Interviewer: What surface of human Trefoil factor 2 does this minibinder cover? Here are the sequences.

Target: EKPSPCQCSRLSPHNRTNCGFPGITSDQCFDNGCCFDSSVTGVPWCFHPLPKQESDQCVMEVSDRRNCGYPGISPEECASRKCCFSNFIFEVPWCFFPKSVEDCHY

Starting binder: NLHIMKLNGNILILDKENLTVIFYLFLKDGRVLSRRQPISEGFSEKDFEKHADKMADRIAEKMLEQLAQQ

Co-folded model of the target and the binder:
Amino acid sequence: EKPSPCQCSRLSPHNRTNCGFPGITSDQCFDNGCCFDSSVTGVPWCFHPLPKQESDQCVMEVSDRRNCGYPGISPEECASRKCCFSNFIFEVPWCFFPKSVEDCHY
Amino acid sequence: NLHIMKLNGNILILDKENLTVIFYLFLKDGRVLSRRQPISEGFSEKDFEKHADKMADRIAEKMLEQLAQQ
Repeated sequence: EKPSPCQCSRLSPHNRTNCGFPGITSDQCFDNGCCFDSSVTGVPWCFHPLPKQESDQCVMEVSDRRNCGYPGISPEECASRKCCFSNFIFEVPWCFFPKSVEDCHY
Repeated sequence: NLHIMKLNGNILILDKENLTVIFYLFLKDGRVLSRRQPISEGFSEKDFEKHADKMADRIAEKMLEQLAQQ
């Protein structure tokens, strides 16, 4: 199955693990369940994706959170804004923008 | 410039200069606890007034939840 964009784009090109061979096509690469990206030279173009749990759009350091709500926003309202919700820590945004599909292009 | 609201015996403060909202919870045993939360630069006094009851209720609920775990 083809990996999601986030499983591919969040992996540094220098940390890629080769999943193909010279001349492999994108279709062949996707058939292997791997990511394809030919835009960076000197690194594998067909490479193993990140595990799905590491590609979770809401998993990030609290310092990386970009505020998407206001103090005390409900989980329901935060979800209506298509944002992530977590209220375990007070002094940080409880509602924050996901690592969006926009950041996961490839 | 601070904007203050009293809500059910508690106090909610908008501090636009520091981009924070501060909530003071007055407990029945006389203790006073406070928590701060960040706001975006575009969070207005109108937004603060519009959401004040919800903010106070939800922040107090979470503070009380954390106290019960101690």

Designer: Mostly two target loops, one carrying Tyr70, Pro71 and Gly72, the other running from Asn87 through Phe90 and Glu91 to Trp94. They offer rings to pack against and exposed backbone for hydrogen bonds. Every structure and outcome here is computed, with no experiment to confirm it.

Interviewer: What does the binder set against them?

Designer: Chiefly a strand and a helix. On the strand, Arg35 meets target Phe90, and Gln37 reaches both loops. Along the helix, His51, Lys54 and Met55 surround target Tyr70, Arg58 lies over target Gly72, and Ile59, Lys62, Met63 and Gln66 gather around target Phe90.

Interviewer: So if I introduce R35K/Q66R, does predicted binding go down?

Designer: No, it holds about steady, and the start remains our baseline. Lys35 adds a salt bridge to target Glu91, and Arg66 a hydrogen bond to the backbone of target Phe88. However, binder Gln37 and Ile59 stop packing against target Phe90, which may offset the gains.

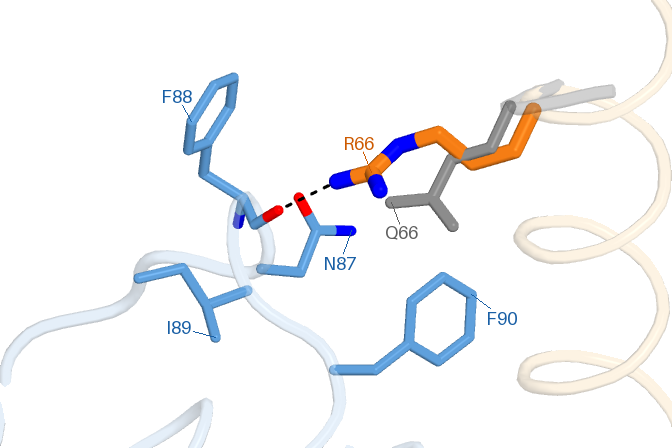
Q66R, with the old side chain gray, the new one orange, and target Asn87, Phe88, Ile89 and Phe90 blue. The close-ups each come from a single predicted structure, whose polar contacts are dashed; only those that persist from model to model count as bonds in the text.

Interviewer: Does S40P/H51Y/K62R impair modelled binding?

Designer: Yes, severely, and the binder has no reliable placement. His51 rests against target Tyr70 in the baseline, and Lys62 against target Asn87, Phe90 and Trp94. Tyrosine might crowd the first site, or proline distort the binder's loop, but the three mutations can't be separated.

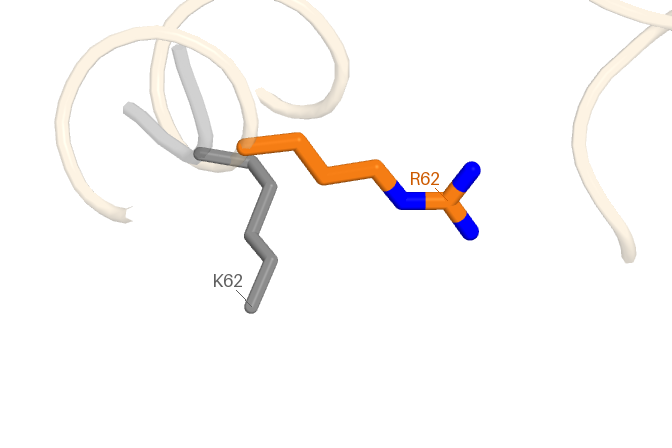
K62R, with the old binder overlaid on the new pose and no target residue near enough to draw.

Interviewer: Is R58H a neutral change in the predictions?

Designer: No, it's highly detrimental. Arg58 hydrogen-bonds to the backbone of target Gly72 and lies along target Ile73 and Ser74. With histidine the docking becomes uncertain, probably because the shorter side chain can't reproduce that reach.

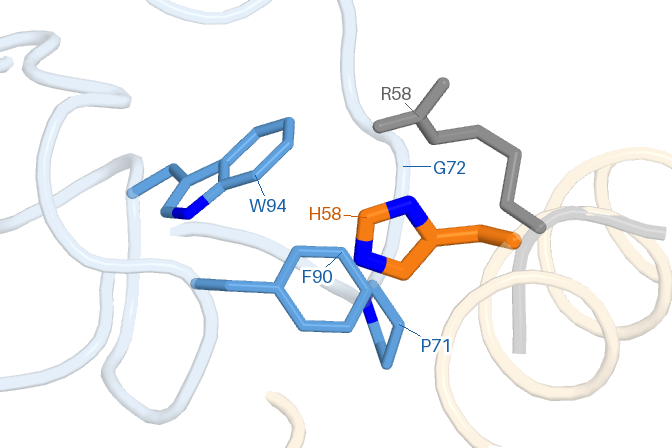
R58H, with the old binder overlaid on the new pose, near target Pro71, Gly72, Phe90 and Trp94.

Interviewer: Is L7I/R58F/K62R predicted to be a stronger or weaker binder than the baseline?

Designer: Far weaker, with no dependable pose. Leu7, on the binder's first strand, has no steady target contact. Phenylalanine can't supply Arg58's hydrogen bond, which makes it the likeliest cause, given the histidine result.

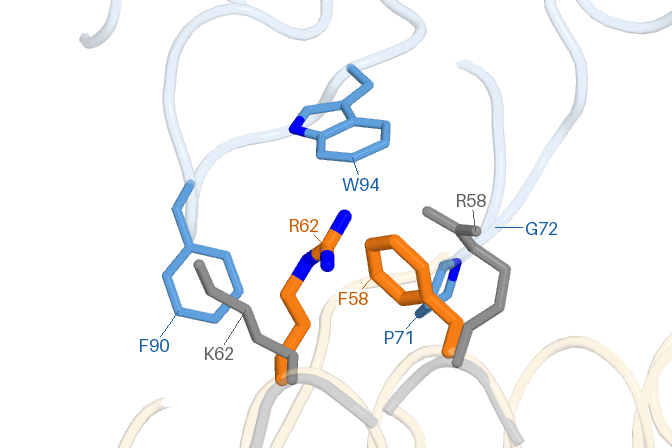
R58F/K62R, with the old binder overlaid on the new pose, near target Pro71, Gly72, Phe90 and Trp94.

Interviewer: Is R35E/K46E bad news for expected binding?

Designer: Yes, very bad news, and the interface is left unresolved. Lys46, on the binder's helix, makes no steady target contact, whereas Arg35 touches target Phe90. A glutamate there might be repelled by the neighbouring target Glu91.

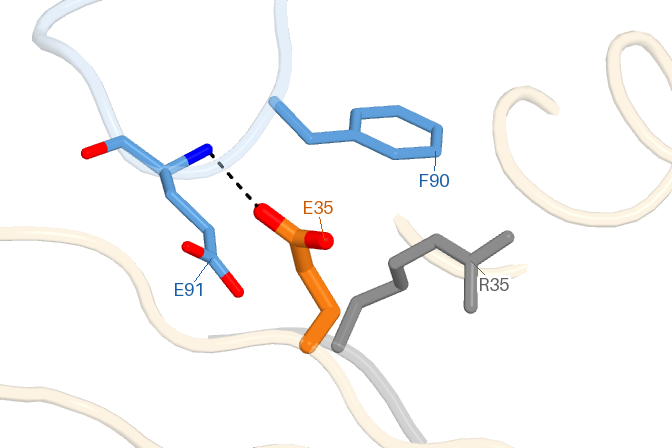
R35E beside target Phe90 and Glu91.

Interviewer: If I introduce D15I/Q37F/K62R, does computed binding drop?

Designer: No, it rises, and this becomes the baseline. Phe37 gives up glutamine's hydrogen bonds to the target backbone but fits against target Pro71, Phe90, Glu91 and Trp94, a plausible home for an aromatic ring. Arg62 keeps lysine's contact with target Phe90 and Trp94 while adding hydrogen bonds to the backbone of target Asn87 and Phe88. Ile15, like the aspartate before it, has no steady target contact. This trial alone can't divide the credit.

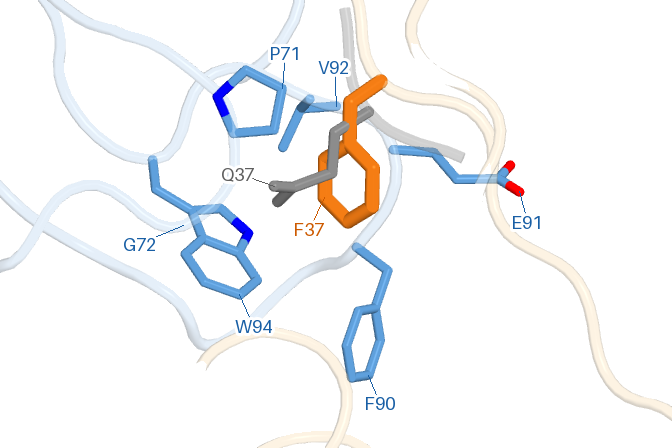
Q37F among target Pro71, Gly72, Phe90, Glu91, Val92 and Trp94.

Interviewer: Does R35E/R62A/Q66R impair predicted binding?

Designer: Yes, it's impaired, and no trustworthy pose emerges. Alanine is too short to replace Arg62's hydrogen bonds and aromatic contacts, and Glu35 again brings negative charge toward target Glu91. Either could outweigh whatever Arg66 offers.

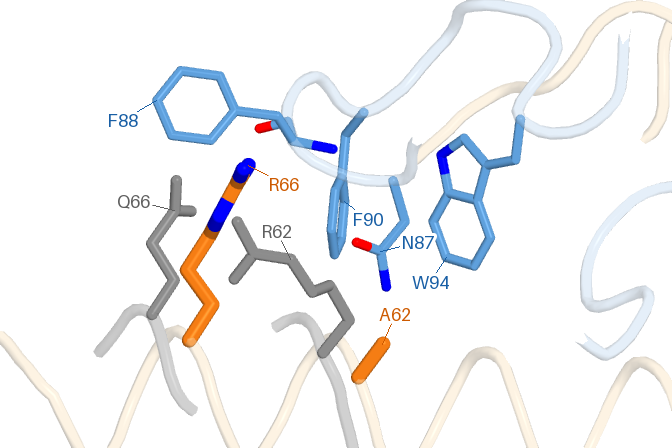
R62A/Q66R with target Asn87, Phe88, Phe90 and Trp94.

Interviewer: Is the reversion R62K neutral for modelled binding?

Designer: No, it's detrimental. Lysine still touches target Phe90 and Trp94 and bonds to the backbone of target Asn87, but the bond to target Phe88 disappears. Arginine's broader, multi-donor tip seems better suited to this loop, and it stays.

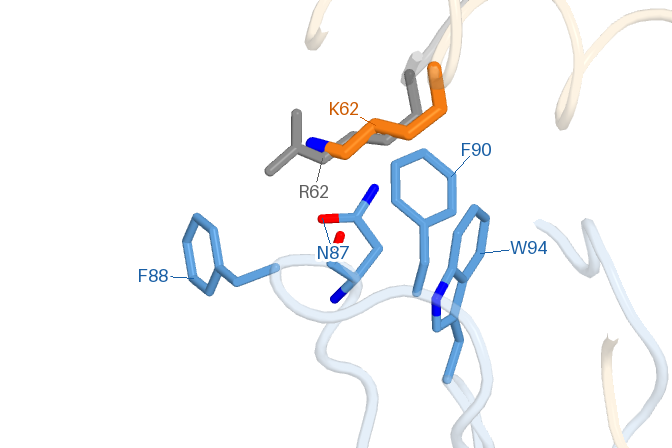
R62K with target Asn87, Phe88, Phe90 and Trp94.

Interviewer: Does M55Y/R58S come out stronger or weaker than the baseline?

Designer: Much weaker in the prediction, with no clear docking. Met55 sits against target Tyr70 and Pro71, where a rigid tyrosine may not fit. Serine probably falls short of Arg58's contacts with target Gly72 and Ser74.

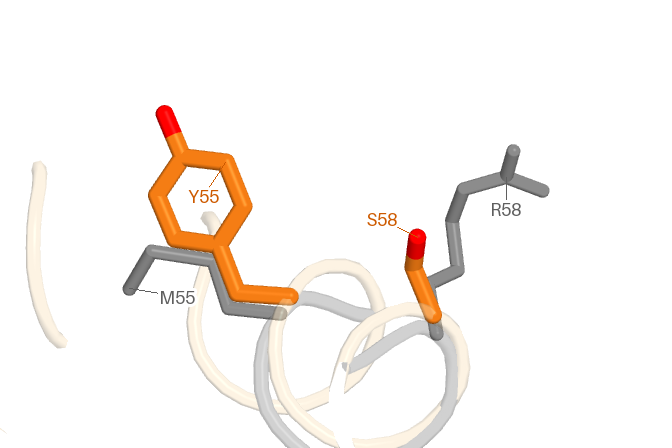
M55Y/R58S, with the old binder overlaid on the new pose and no target residue near enough to draw.

Interviewer: Would R35Q/R62A be bad news for computed binding?

Designer: Yes, very bad, and the binder's placement is uncertain. Both arginines touch target Phe90, one from the strand and one from the helix. Removing them together plausibly loosens the hold on that whole loop.

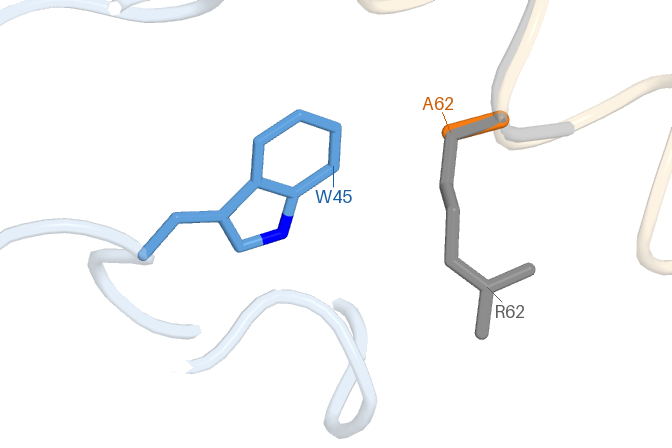
R62A, with the old binder overlaid on the new pose, near target Trp45.

Interviewer: If I introduce V21F/M55Y, does predicted binding fall?

Designer: Yes, sharply, leaving no reliable pose. Binder Val21, on a strand, and Met55, on the helix, both touch target Pro71. Two larger rings may overfill the space around it.

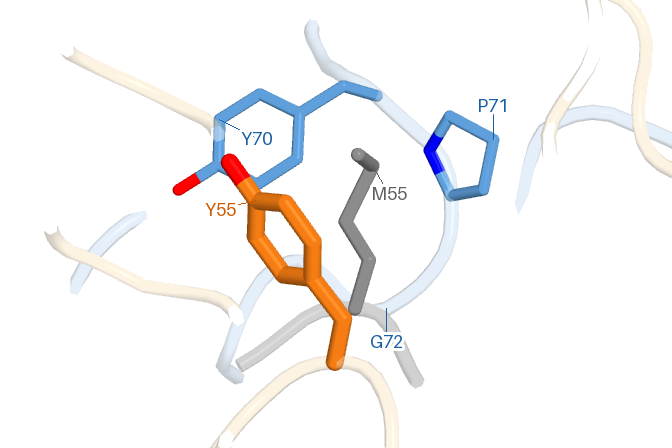
M55Y beside target Tyr70, Pro71 and Gly72.

Interviewer: Does F37V/K54R/Q66L impair expected binding?

Designer: Yes, greatly, and the new contacts can't be trusted. Valine would fill less of the space Phe37 occupies between target Pro71 and Trp94. The other mutations could disturb Lys54's hydrogen bond to target Tyr70 and salt bridge to target Glu77, or Gln66's contact with target Phe90.

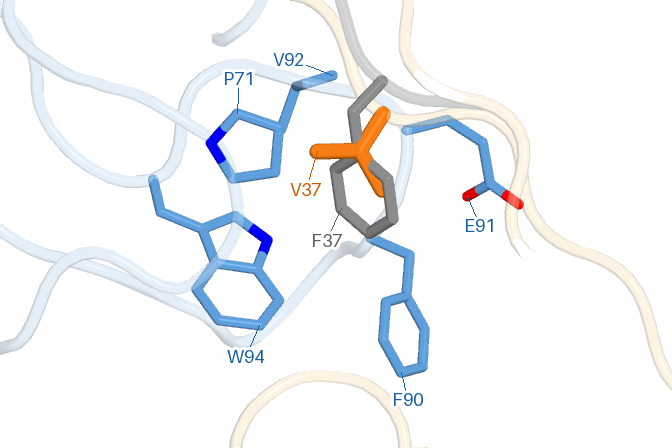
F37V among target Pro71, Phe90, Glu91, Val92 and Trp94.

Interviewer: Is H51I/R58W neutral as far as modelled binding goes?

Designer: No, it's strongly detrimental, with no settled pose. Isoleucine can't make His51's hydrogen bond to target Tyr70. Tryptophan offers bulk, but lacks the charged, flexible tip that Arg58 extends toward target Gly72. Both losses may matter.

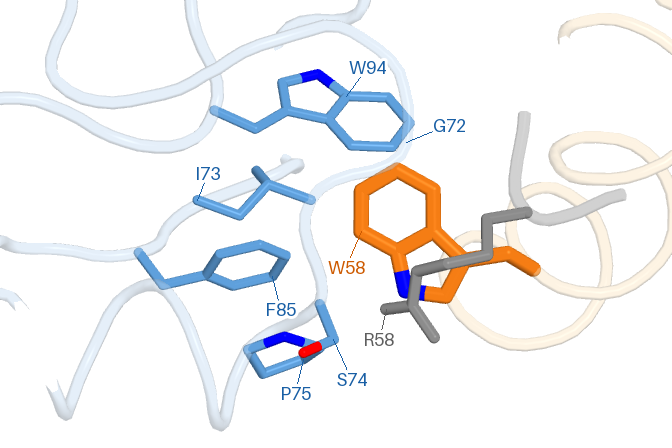
R58W with target Gly72, Ile73, Ser74, Pro75, Phe85 and Trp94.

Interviewer: Is R35Y a stronger or weaker predicted binder than the baseline?

Designer: Weaker. Tyrosine touches target Phe90 and Glu91 just as arginine does, so the local contacts don't explain it. Farther away, binder His51 loses its hydrogen bond to target Tyr70, which may contribute.

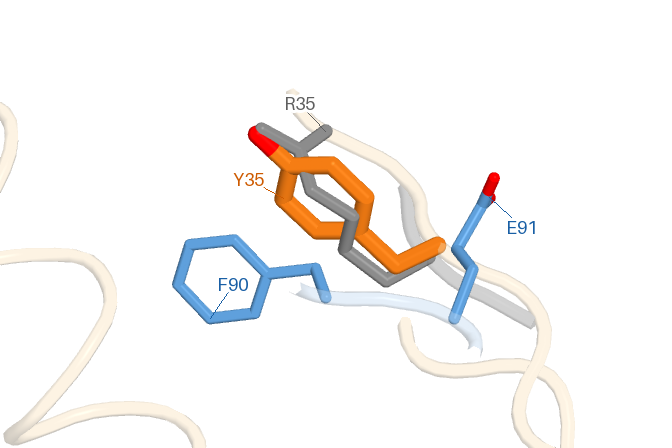
R35Y beside target Phe90 and Glu91.

Interviewer: Is R35H bad news for computed binding?

Designer: No, it's good news, and His35 joins the baseline. It keeps the packing against target Phe90 and Glu91 and adds a hydrogen bond to that glutamate, while binder Ile59 gains contact with target Trp94. A compact polar ring may suit this spot better than arginine.

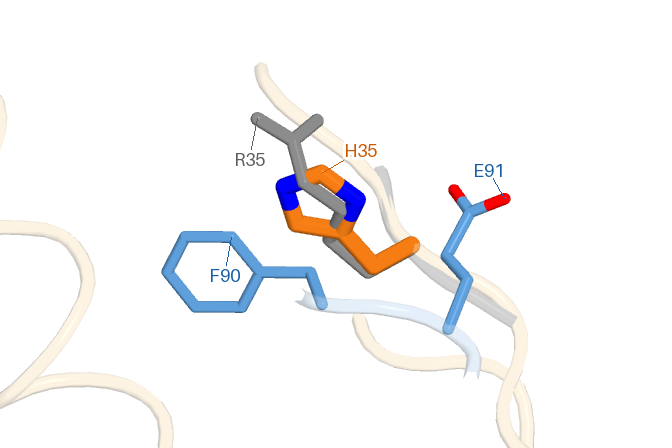
R35H beside target Phe90 and Glu91.

Interviewer: So with H35Y/L64E, does predicted binding go down?

Designer: Yes, it drops. Tyr35 retains the packing but loses the hydrogen bond to target Glu91, in keeping with tyrosine's earlier setback. Binder position 64 has no steady target contact either way, though glutamate could unsettle the helix's own packing.

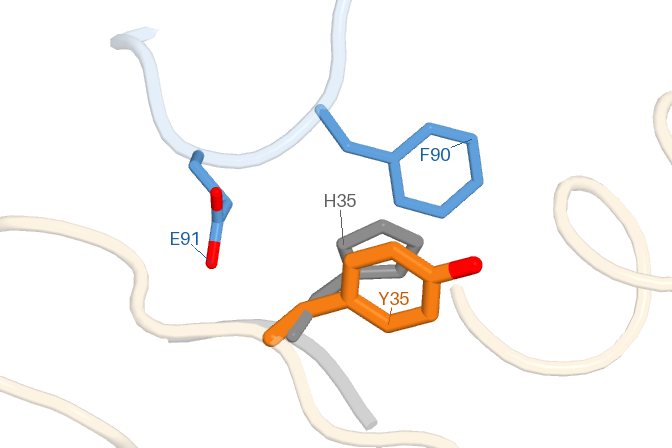
H35Y beside target Phe90 and Glu91.

Interviewer: Does R58S/I59W impair modelled binding?

Designer: Yes, badly, and the docking is uncertain. Serine removes most of the side chain that covers target Gly72 and Ser74. Ile59 nestles against target Pro71 and Trp94, where tryptophan may be too large.

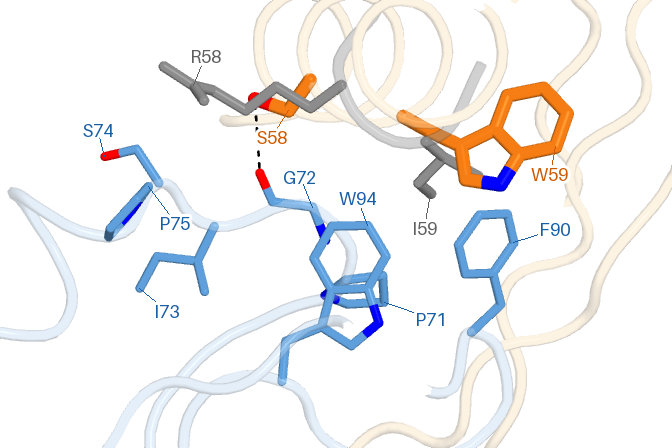
R58S/I59W with target Pro71 through Pro75, Phe90 and Trp94.

Interviewer: Is L19G/H35K/Q66R neutral for expected binding?

Designer: Yes, roughly neutral, so the baseline stays. Lys35 touches target Phe90 and Glu91 without histidine's hydrogen bond. Arg66 bonds to the backbone of target Phe88, whereas Gln66 only grazes target Phe90. Position 19, in a binder loop, has no steady target contact before or after.

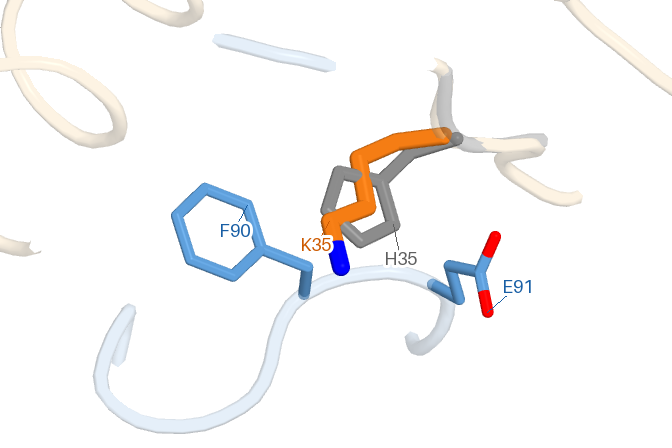
H35K beside target Phe90 and Glu91.

Interviewer: And is H35K/Q66R, keeping Leu19, stronger or weaker than the baseline?

Designer: Predicted stronger, so both mutations are kept. Lys35 again touches target Phe90 and Glu91, and Arg66 now rests against target Phe90 as well as bonding to the backbone of target Phe88. The comparison suggests that Gly19 cancels the benefit, perhaps by loosening the binder's loop. Lys35 and Arg66 make little difference in the starting design, so their joint value seems to depend on their neighbours.

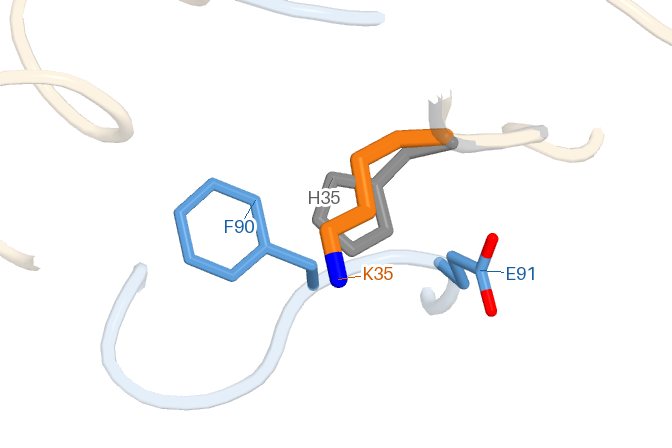
H35K with target Phe90 and Glu91.

Interviewer: Which design is best overall?

Designer: That one, which is the start with D15I/R35K/Q37F/K62R/Q66R. Its predicted binding is far better than the start's, though the modelled interface is only moderately certain.

Final binder: NLHIMKLNGNILILIKENLTVIFYLFLKDGRVLSKRFPISEGFSEKDFEKHADKMADRIAERMLERLAQQ

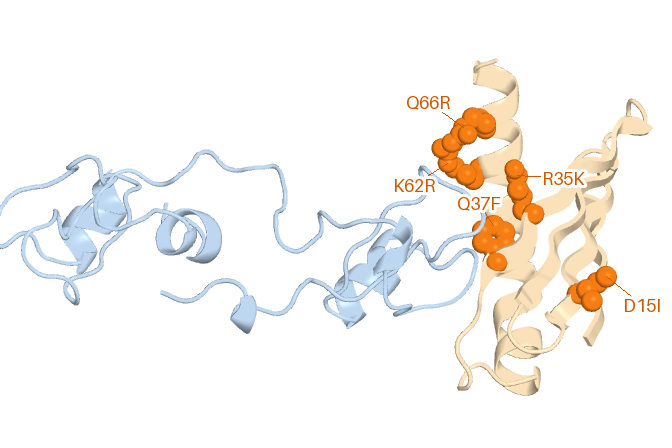
The final complex, with the target pale blue, the binder pale orange and the side chains that differ from the start as orange spheres.

Interviewer: What does this target want from a binder?

Designer: The predictions favor hydrophobic packing around target Pro71, Phe90 and Trp94, bordered by long side chains that hydrogen-bond to exposed loop backbone. On the binder, that means phenylalanine at 37, supported by Val21, Met55, Ile59 and Met63, with arginines at 58, 62 and 66 reaching target Gly72, Asn87 and Phe88. Single mutations support Arg58 and Arg62, while the evidence for Phe37 and Arg66 comes only from combinations.

At binder position 35, beside target Glu91, they favor histidine, or lysine paired with Arg66. Binder His51 and Lys54 provide polar partners for target Tyr70, and the lysine also pairs with target Glu77. The predictions argue against replacing Arg58, shortening Arg62 or putting tyrosine at 35. Less directly, because those mutations come in groups, they discourage glutamate at 35, a small side chain at 37, glycine at 19, and bulky aromatics at 21, 55 or 59.